# Substitutions in a minibinder against an XRE family transcriptional regulator

We start with a helical minibinder of 87 residues that has no reliably predicted position on its target, an XRE family transcriptional regulator. Every structure and outcome here is computed, and none comes from a binding measurement.

The starting design: MFERIMRKLRAIERAARRGEITADEAEALANEVGPEQLALEAELRRRGDYAALRRVKREYNEKDARLEAAIEERRRRERRERGEPPQ

The target: MFSPSKLKHYRLANNLSQTAIANKLGVTRATLSAWETGKTVPNKKHLQELVQLLHTHPDNLQEEHPHLTLYKQLNKTNKKRSMNSLMTFS

Modelled complex:
Amino acid sequence: MFSPSKLKHYRLANNLSQTAIANKLGVTRATLSAWETGKTVPNKKHLQELVQLLHTHPDNLQEEHPHLTLYKQLNKTNKKRSMNSLMTFS
Amino acid sequence: MFERIMRKLRAIERAARRGEITADEAEALANEVGPEQLALEAELRRRGDYAALRRVKREYNEKDARLEAAIEERRRRERRERGEPPQ
Repeated sequence: MFSPSKLKHYRLANNLSQTAIANKLGVTRATLSAWETGKTVPNKKHLQELVQLLHTHPDNLQEEHPHLTLYKQLNKTNKKRSMNSLMTFS
Repeated sequence: MFERIMRKLRAIERAARRGEITADEAEALANEVGPEQLALEAELRRRGDYAALRRVKREYNEKDARLEAAIEERRRRERRERGEPPQ
């Protein structure tokens, strides 16, 4: 099972921004961000490209403890500025 | 839909550059725009309109790169305000 946190780990270890990876794969940063937040999963083609770009192995992008990842997502609490206030301003 | 996405990205960039929101807030808001962009890409792909798909991907990446730079500058300013040395 694909690991969003390991993707982020290997990206940072290679000193690559989300934008840099997105450009090299021909996807938008929105797609890369969705992979790193677990909203979507890269397809087989993109996974192979990530492995090559990040100088790693497909097994290293697999989740060892999937329940821990879900648990951390559920415990996120945050007070954020609403998109509505920014839209009324623009 | 595409023009609304661009307006949202520009609004977030301006707010971050003006210091009206934190870098973390700007990043979170930028990530909220992502699903709208993905939905637009999926619709254009479904229609087979690949010229438009390439165009909207390129435009998103350009605005998003500007926003990324604004967020990084906002983070540097926040570190300075906390008394941390520059990195």

We compare each mutant with the best design so far, the current lead. Substitutions are always in the binder.

1. L38E scores below the current lead, our starting design. A hydrophobic leucine in helix 2 becomes an acid, but neither version has a dependable placement, so contacts cannot tell us why.

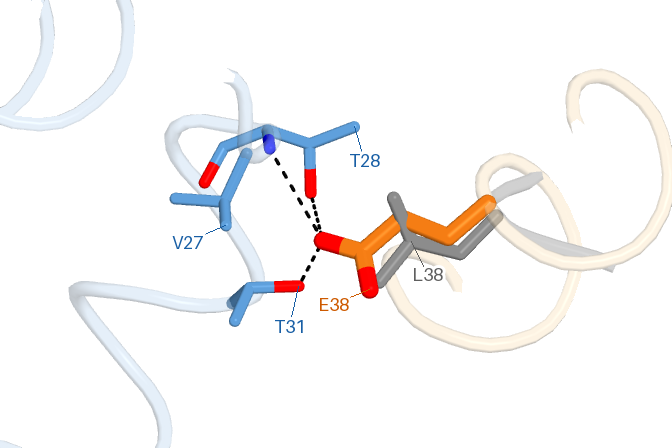
L38E near target V27, T28 and T31, with the old binder laid onto the new pose, the old side chain gray, the new one orange and target residues blue. In every panel, a dashed line is a polar contact in that particular model; some don't hold up in repeat predictions, and the text doesn't count them.

2. K8R scores about level with the lead. This helix 1 substitution preserves the positive charge and leaves the placement uncertain. We keep the lysine.

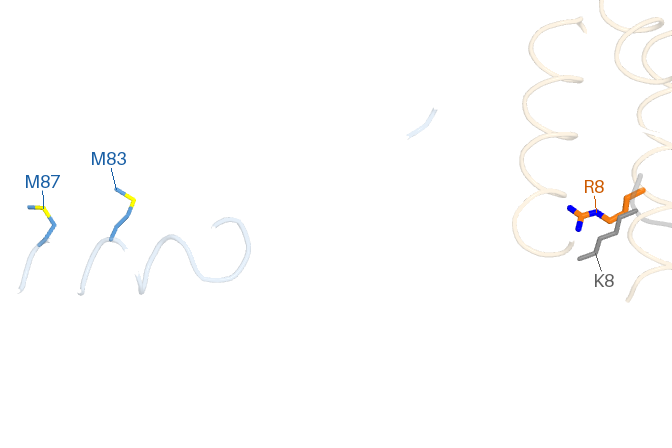
K8R with target M83 and M87.

3. With N31Y, the design scores below the lead. A small amide in helix 2 gives way to a large aromatic ring, with no trustworthy interface to interpret.

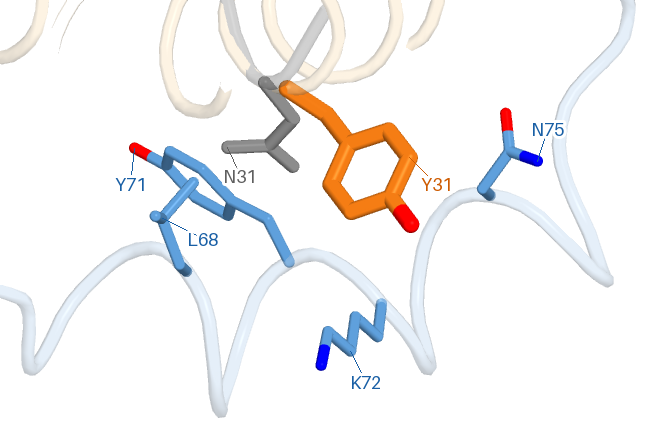
N31Y with target L68, Y71, K72 and N75, the old binder laid onto the new pose.

4. Next door, E32W also scores below the lead. It exchanges a negative charge for a bulky ring, and the binder still finds no definite site.

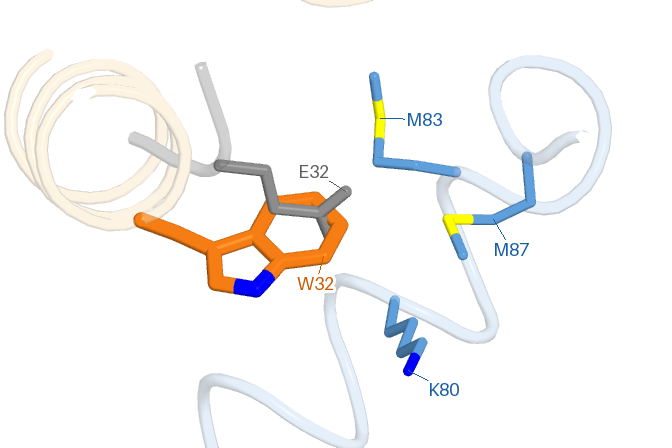
E32W with target K80, M83 and M87.

5. L38W scores below the lead. Neither an acid nor a larger hydrophobic group improves on this leucine, though the structures are too uncertain to supply a reason.

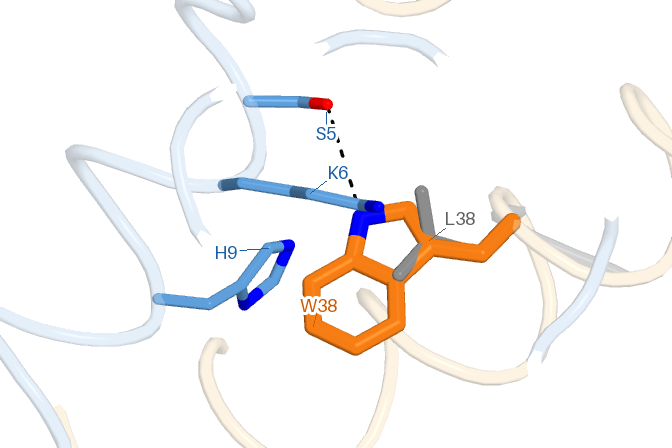
L38W with target S5, K6 and H9, the old binder laid onto the new pose.

6. The combination A11F+L38W+N61Q scores below the lead. It enlarges a side chain in each of helices 1, 2 and 3 without settling the placement. L38W is unfavorable alone, so we cannot judge its companions.

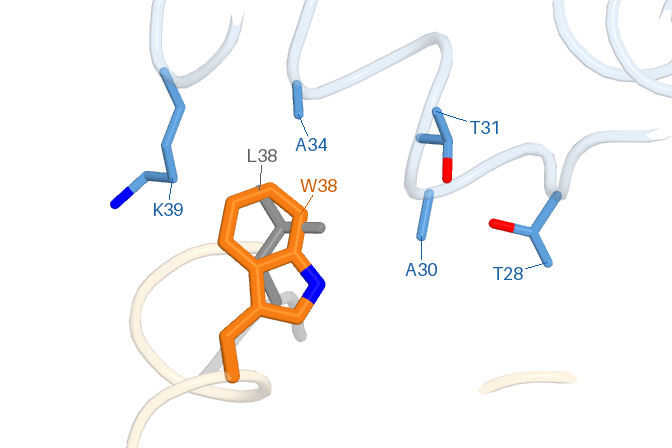
L38W with target T28, A30, T31, A34 and K39.

7. Q37N scores below the lead. The helix 2 amide remains, on a side chain one carbon shorter, and no reliable contacts explain the loss.

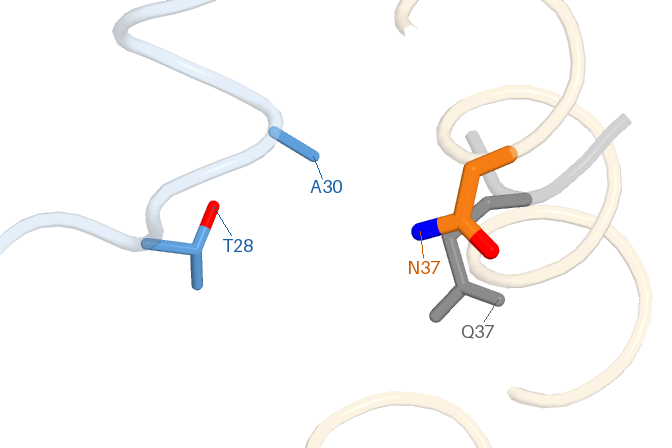
Q37N with target T28 and A30.

8. K57M+A65S+E68D scores above the starting design and becomes the current lead. We now have a credible pose, with all three helix 3 positions facing the target. Binder M57 rests against target T28, while S65 only grazes target T19 and N23. Binder D68 hydrogen-bonds to target S17 and lies against both it and T19. Methionine plausibly suits threonine's methyl group, and a carboxylate suits serine's hydroxyl, but we cannot credit any one substitution. All three go forward.

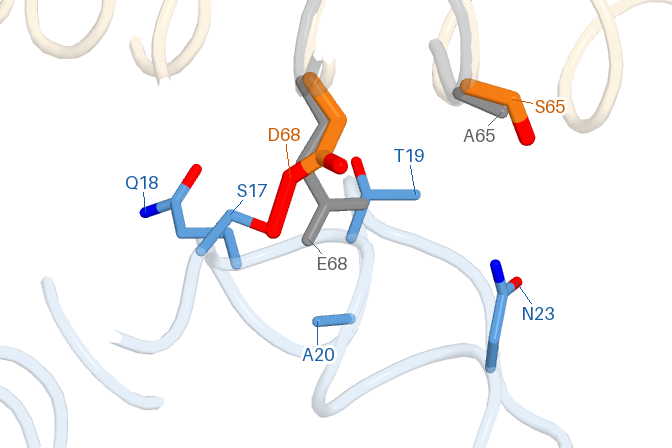
E68D and A65S with target S17, Q18, T19, A20 and N23, the old binder laid onto the new pose.

9. D64A scores far above the lead, and we keep it. The old aspartate in helix 3 forms a salt bridge with target R29; the alanine gives that up and fits against target T19 and R29. The binder shifts, and its M57, Y60 and N61 gain contacts with target V27, A30 and T19, respectively. Meanwhile, target R29 loses hydrogen bonds to binder Q37 and the binder's A30 backbone. A small, uncharged side chain may let helix 3 seat more snugly, outweighing the lost polar interactions.

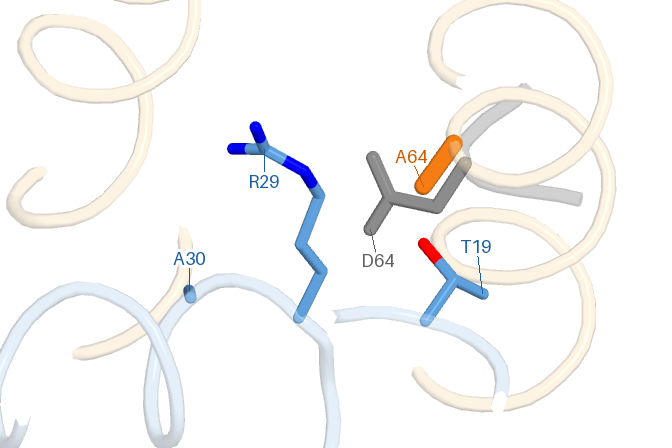
D64A with target T19, R29 and A30.

10. L38A+M57Y+A64G scores far below the new lead, and the pose becomes unreliable. In the lead, binder L38 touches target A30 and T31, M57 covers target V27 and T28, and A64 meets target T19 and R29. Trimming two of these side chains and enlarging the other could spoil the fit, and glycine may loosen the helix, but these effects are not separable here.

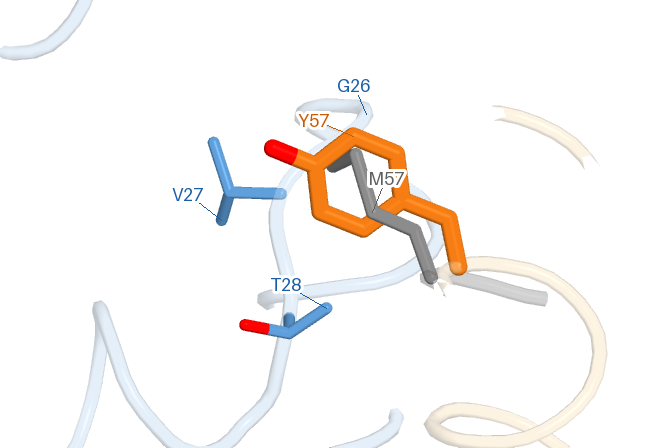
M57Y with target G26, V27 and T28, the mutant laid onto the earlier design's pose.

11. S65T adds just a methyl group, yet scores far below the lead. Both residues merely brush target T19 and N23, so the contacts do not explain it. Threonine's branched side chain may be less comfortable in helix 3.

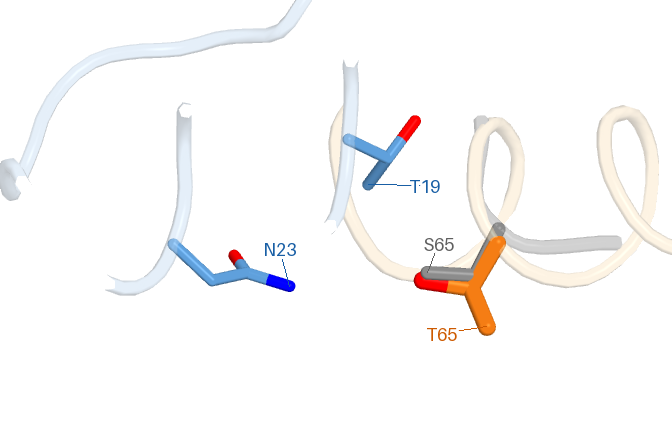
S65T with target T19 and N23.

12. A30L+N31D+K63Q scores about even with the lead and is not kept. Binder L30 presses against target R29, which the alanine hardly reaches. Binder D31 replaces a hydrogen bond to that arginine with a salt bridge and hydrogen-bonds to target S33. Position 63 makes no lasting contact either way. Elsewhere, binder E41 gains contact with target T28, but binder E27 loses its salt bridge to target K8, and binder N61 and D68 lose packing against target T19 and S17. The gains and losses seem to cancel.

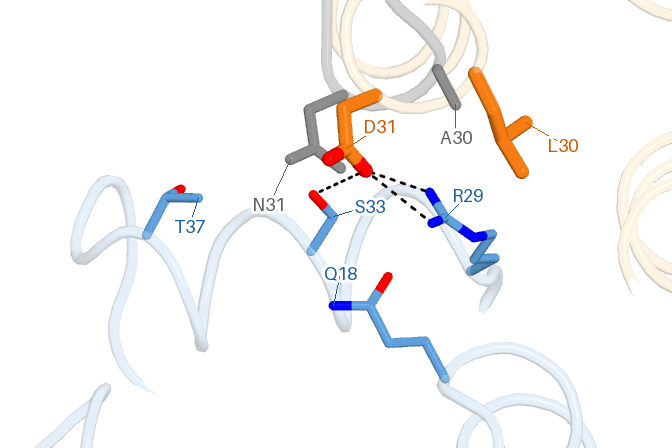
N31D and A30L with target Q18, R29, S33 and T37.

13. A64M scores far below the lead. Alanine tucks against target T19 and R29, whereas the methionine mutant has no convincing placement. Since methionine is also uncharged, the likely problem is its size.

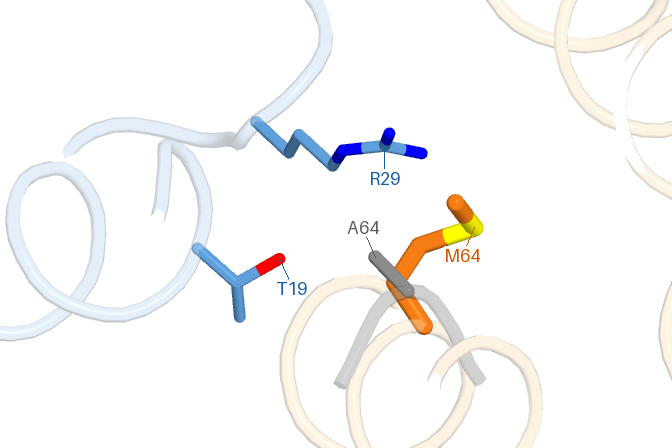
A64M with target T19 and R29.

14. With L38R, we score far below the lead. Leucine lies against target A30 and T31; arginine reaches target A30 and A34 and brings its positive charge near target K39. Repulsion may contribute, along with the loss of leucine's compact, nonpolar fit.

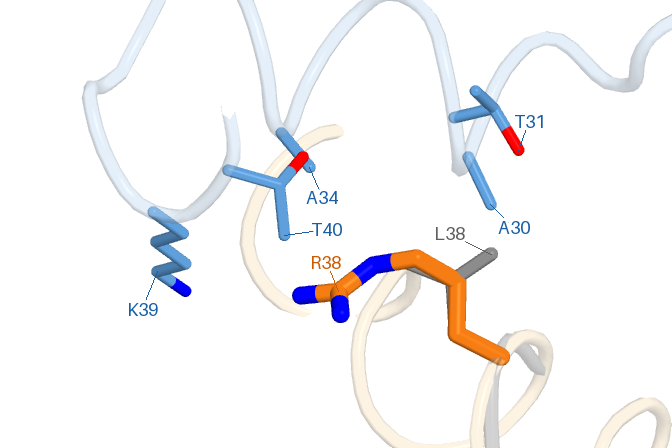
L38R with target A30, T31, A34, K39 and T40, the old binder laid onto the new pose.

15. The mutant E32K+M57R+D68E scores far below the lead. Position 32 has no persistent target contact before or after. Binder R57 stays against target T28 and hydrogen-bonds to the target's G26 backbone, but lacks methionine's contact with target V27. Binder E68 retains aspartate's bonds to target T19 and R29 and adds a hydrogen bond to target S17, while binder A64 loses touch with target T19. This mutant alone cannot tell us which substitution is costly.

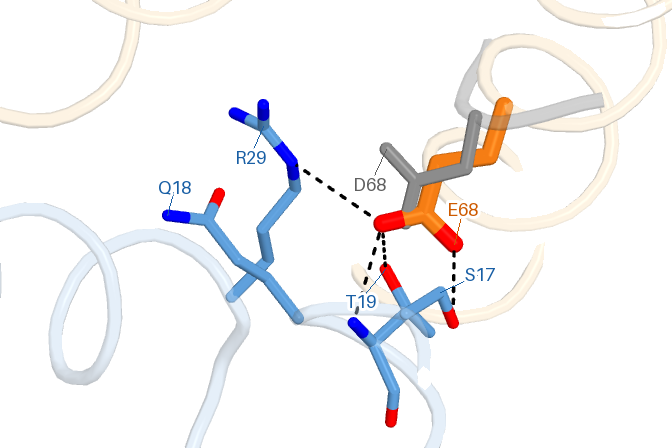
D68E with target S17, Q18, T19 and R29.

16. D68E by itself scores above the lead and is kept, restoring the starting residue. Aspartate already hydrogen-bonds to the side chain and backbone of target T19 and forms a salt bridge with target R29. Glutamate preserves these and adds hydrogen bonds to target S17 and the target's Q18 backbone. Its extra reach appears to suit the start of this target helix, where exposed backbone NH groups welcome a carboxylate. The gain comes despite losing the salt bridge from binder E27 to target K8 and the contact between binder A64 and target T19. The previous mutant's drop therefore points to E32K, M57R or both.

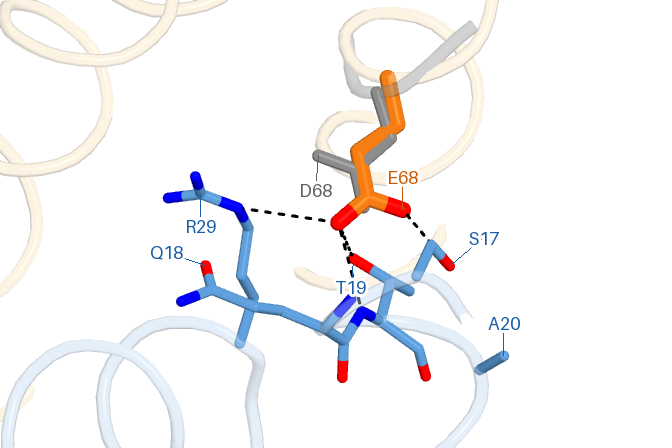
D68E with target S17, Q18, T19, A20 and R29.

17. A64D scores far below the current lead. Alanine sits against target R29, and with aspartate back, the binder has no dependable pose. Although an acid beside arginine looks attractive, it may crowd this spot or repel binder E68, one helical turn away.

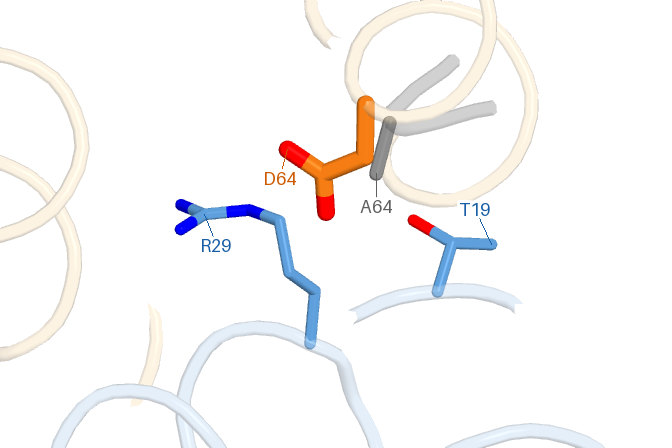
A64D with target T19 and R29.

Our best design is mutant 16, which carries K57M+D64A+A65S relative to the start. It scores far above the starting design, and its interface is predicted with confidence.

Its sequence: MFERIMRKLRAIERAARRGEITADEAEALANEVGPEQLALEAELRRRGDYAALRRVMREYNEKASRLEAAIEERRRRERRERGEPPQ

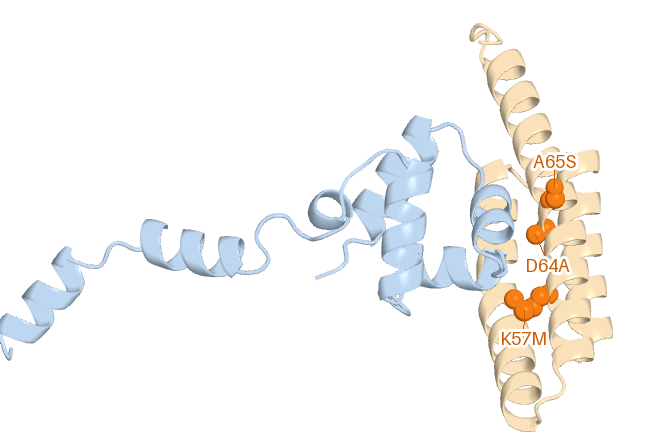
The final complex, with the target pale blue, the binder pale orange and side chains that differ from the start as orange spheres.

So what does this target want? The predictions favor a binder whose helices 2 and 3 cover the target's surface from S17 to A34. On helix 3, the clearest preference is for alanine at 64, against target R29. At 68, they favor glutamate over aspartate, reaching target S17, Q18, T19 and R29. Methionine at 57 offers a flexible, nonpolar contact with target V27 and T28, though neither it nor serine at 65 is introduced alone. Binder Y60 lays its ring against target T28 and A30, and the amide of binder N61 hydrogen-bonds to target N23 and the backbone of target V27 and R29.

On helix 2, the predictions favor leucine at 38, which joins binder Q37 against target A30. Polar side chains complete the modelled interface: binder N31 hydrogen-bonds to target R29 and S33, and binder E41 to target T28.

The predictions disfavor bulk or negative charge at 64, threonine at 65, and charged or very large residues at 38. At this site, an added salt bridge does not guarantee better predicted binding; the side chain that makes it also has to fit.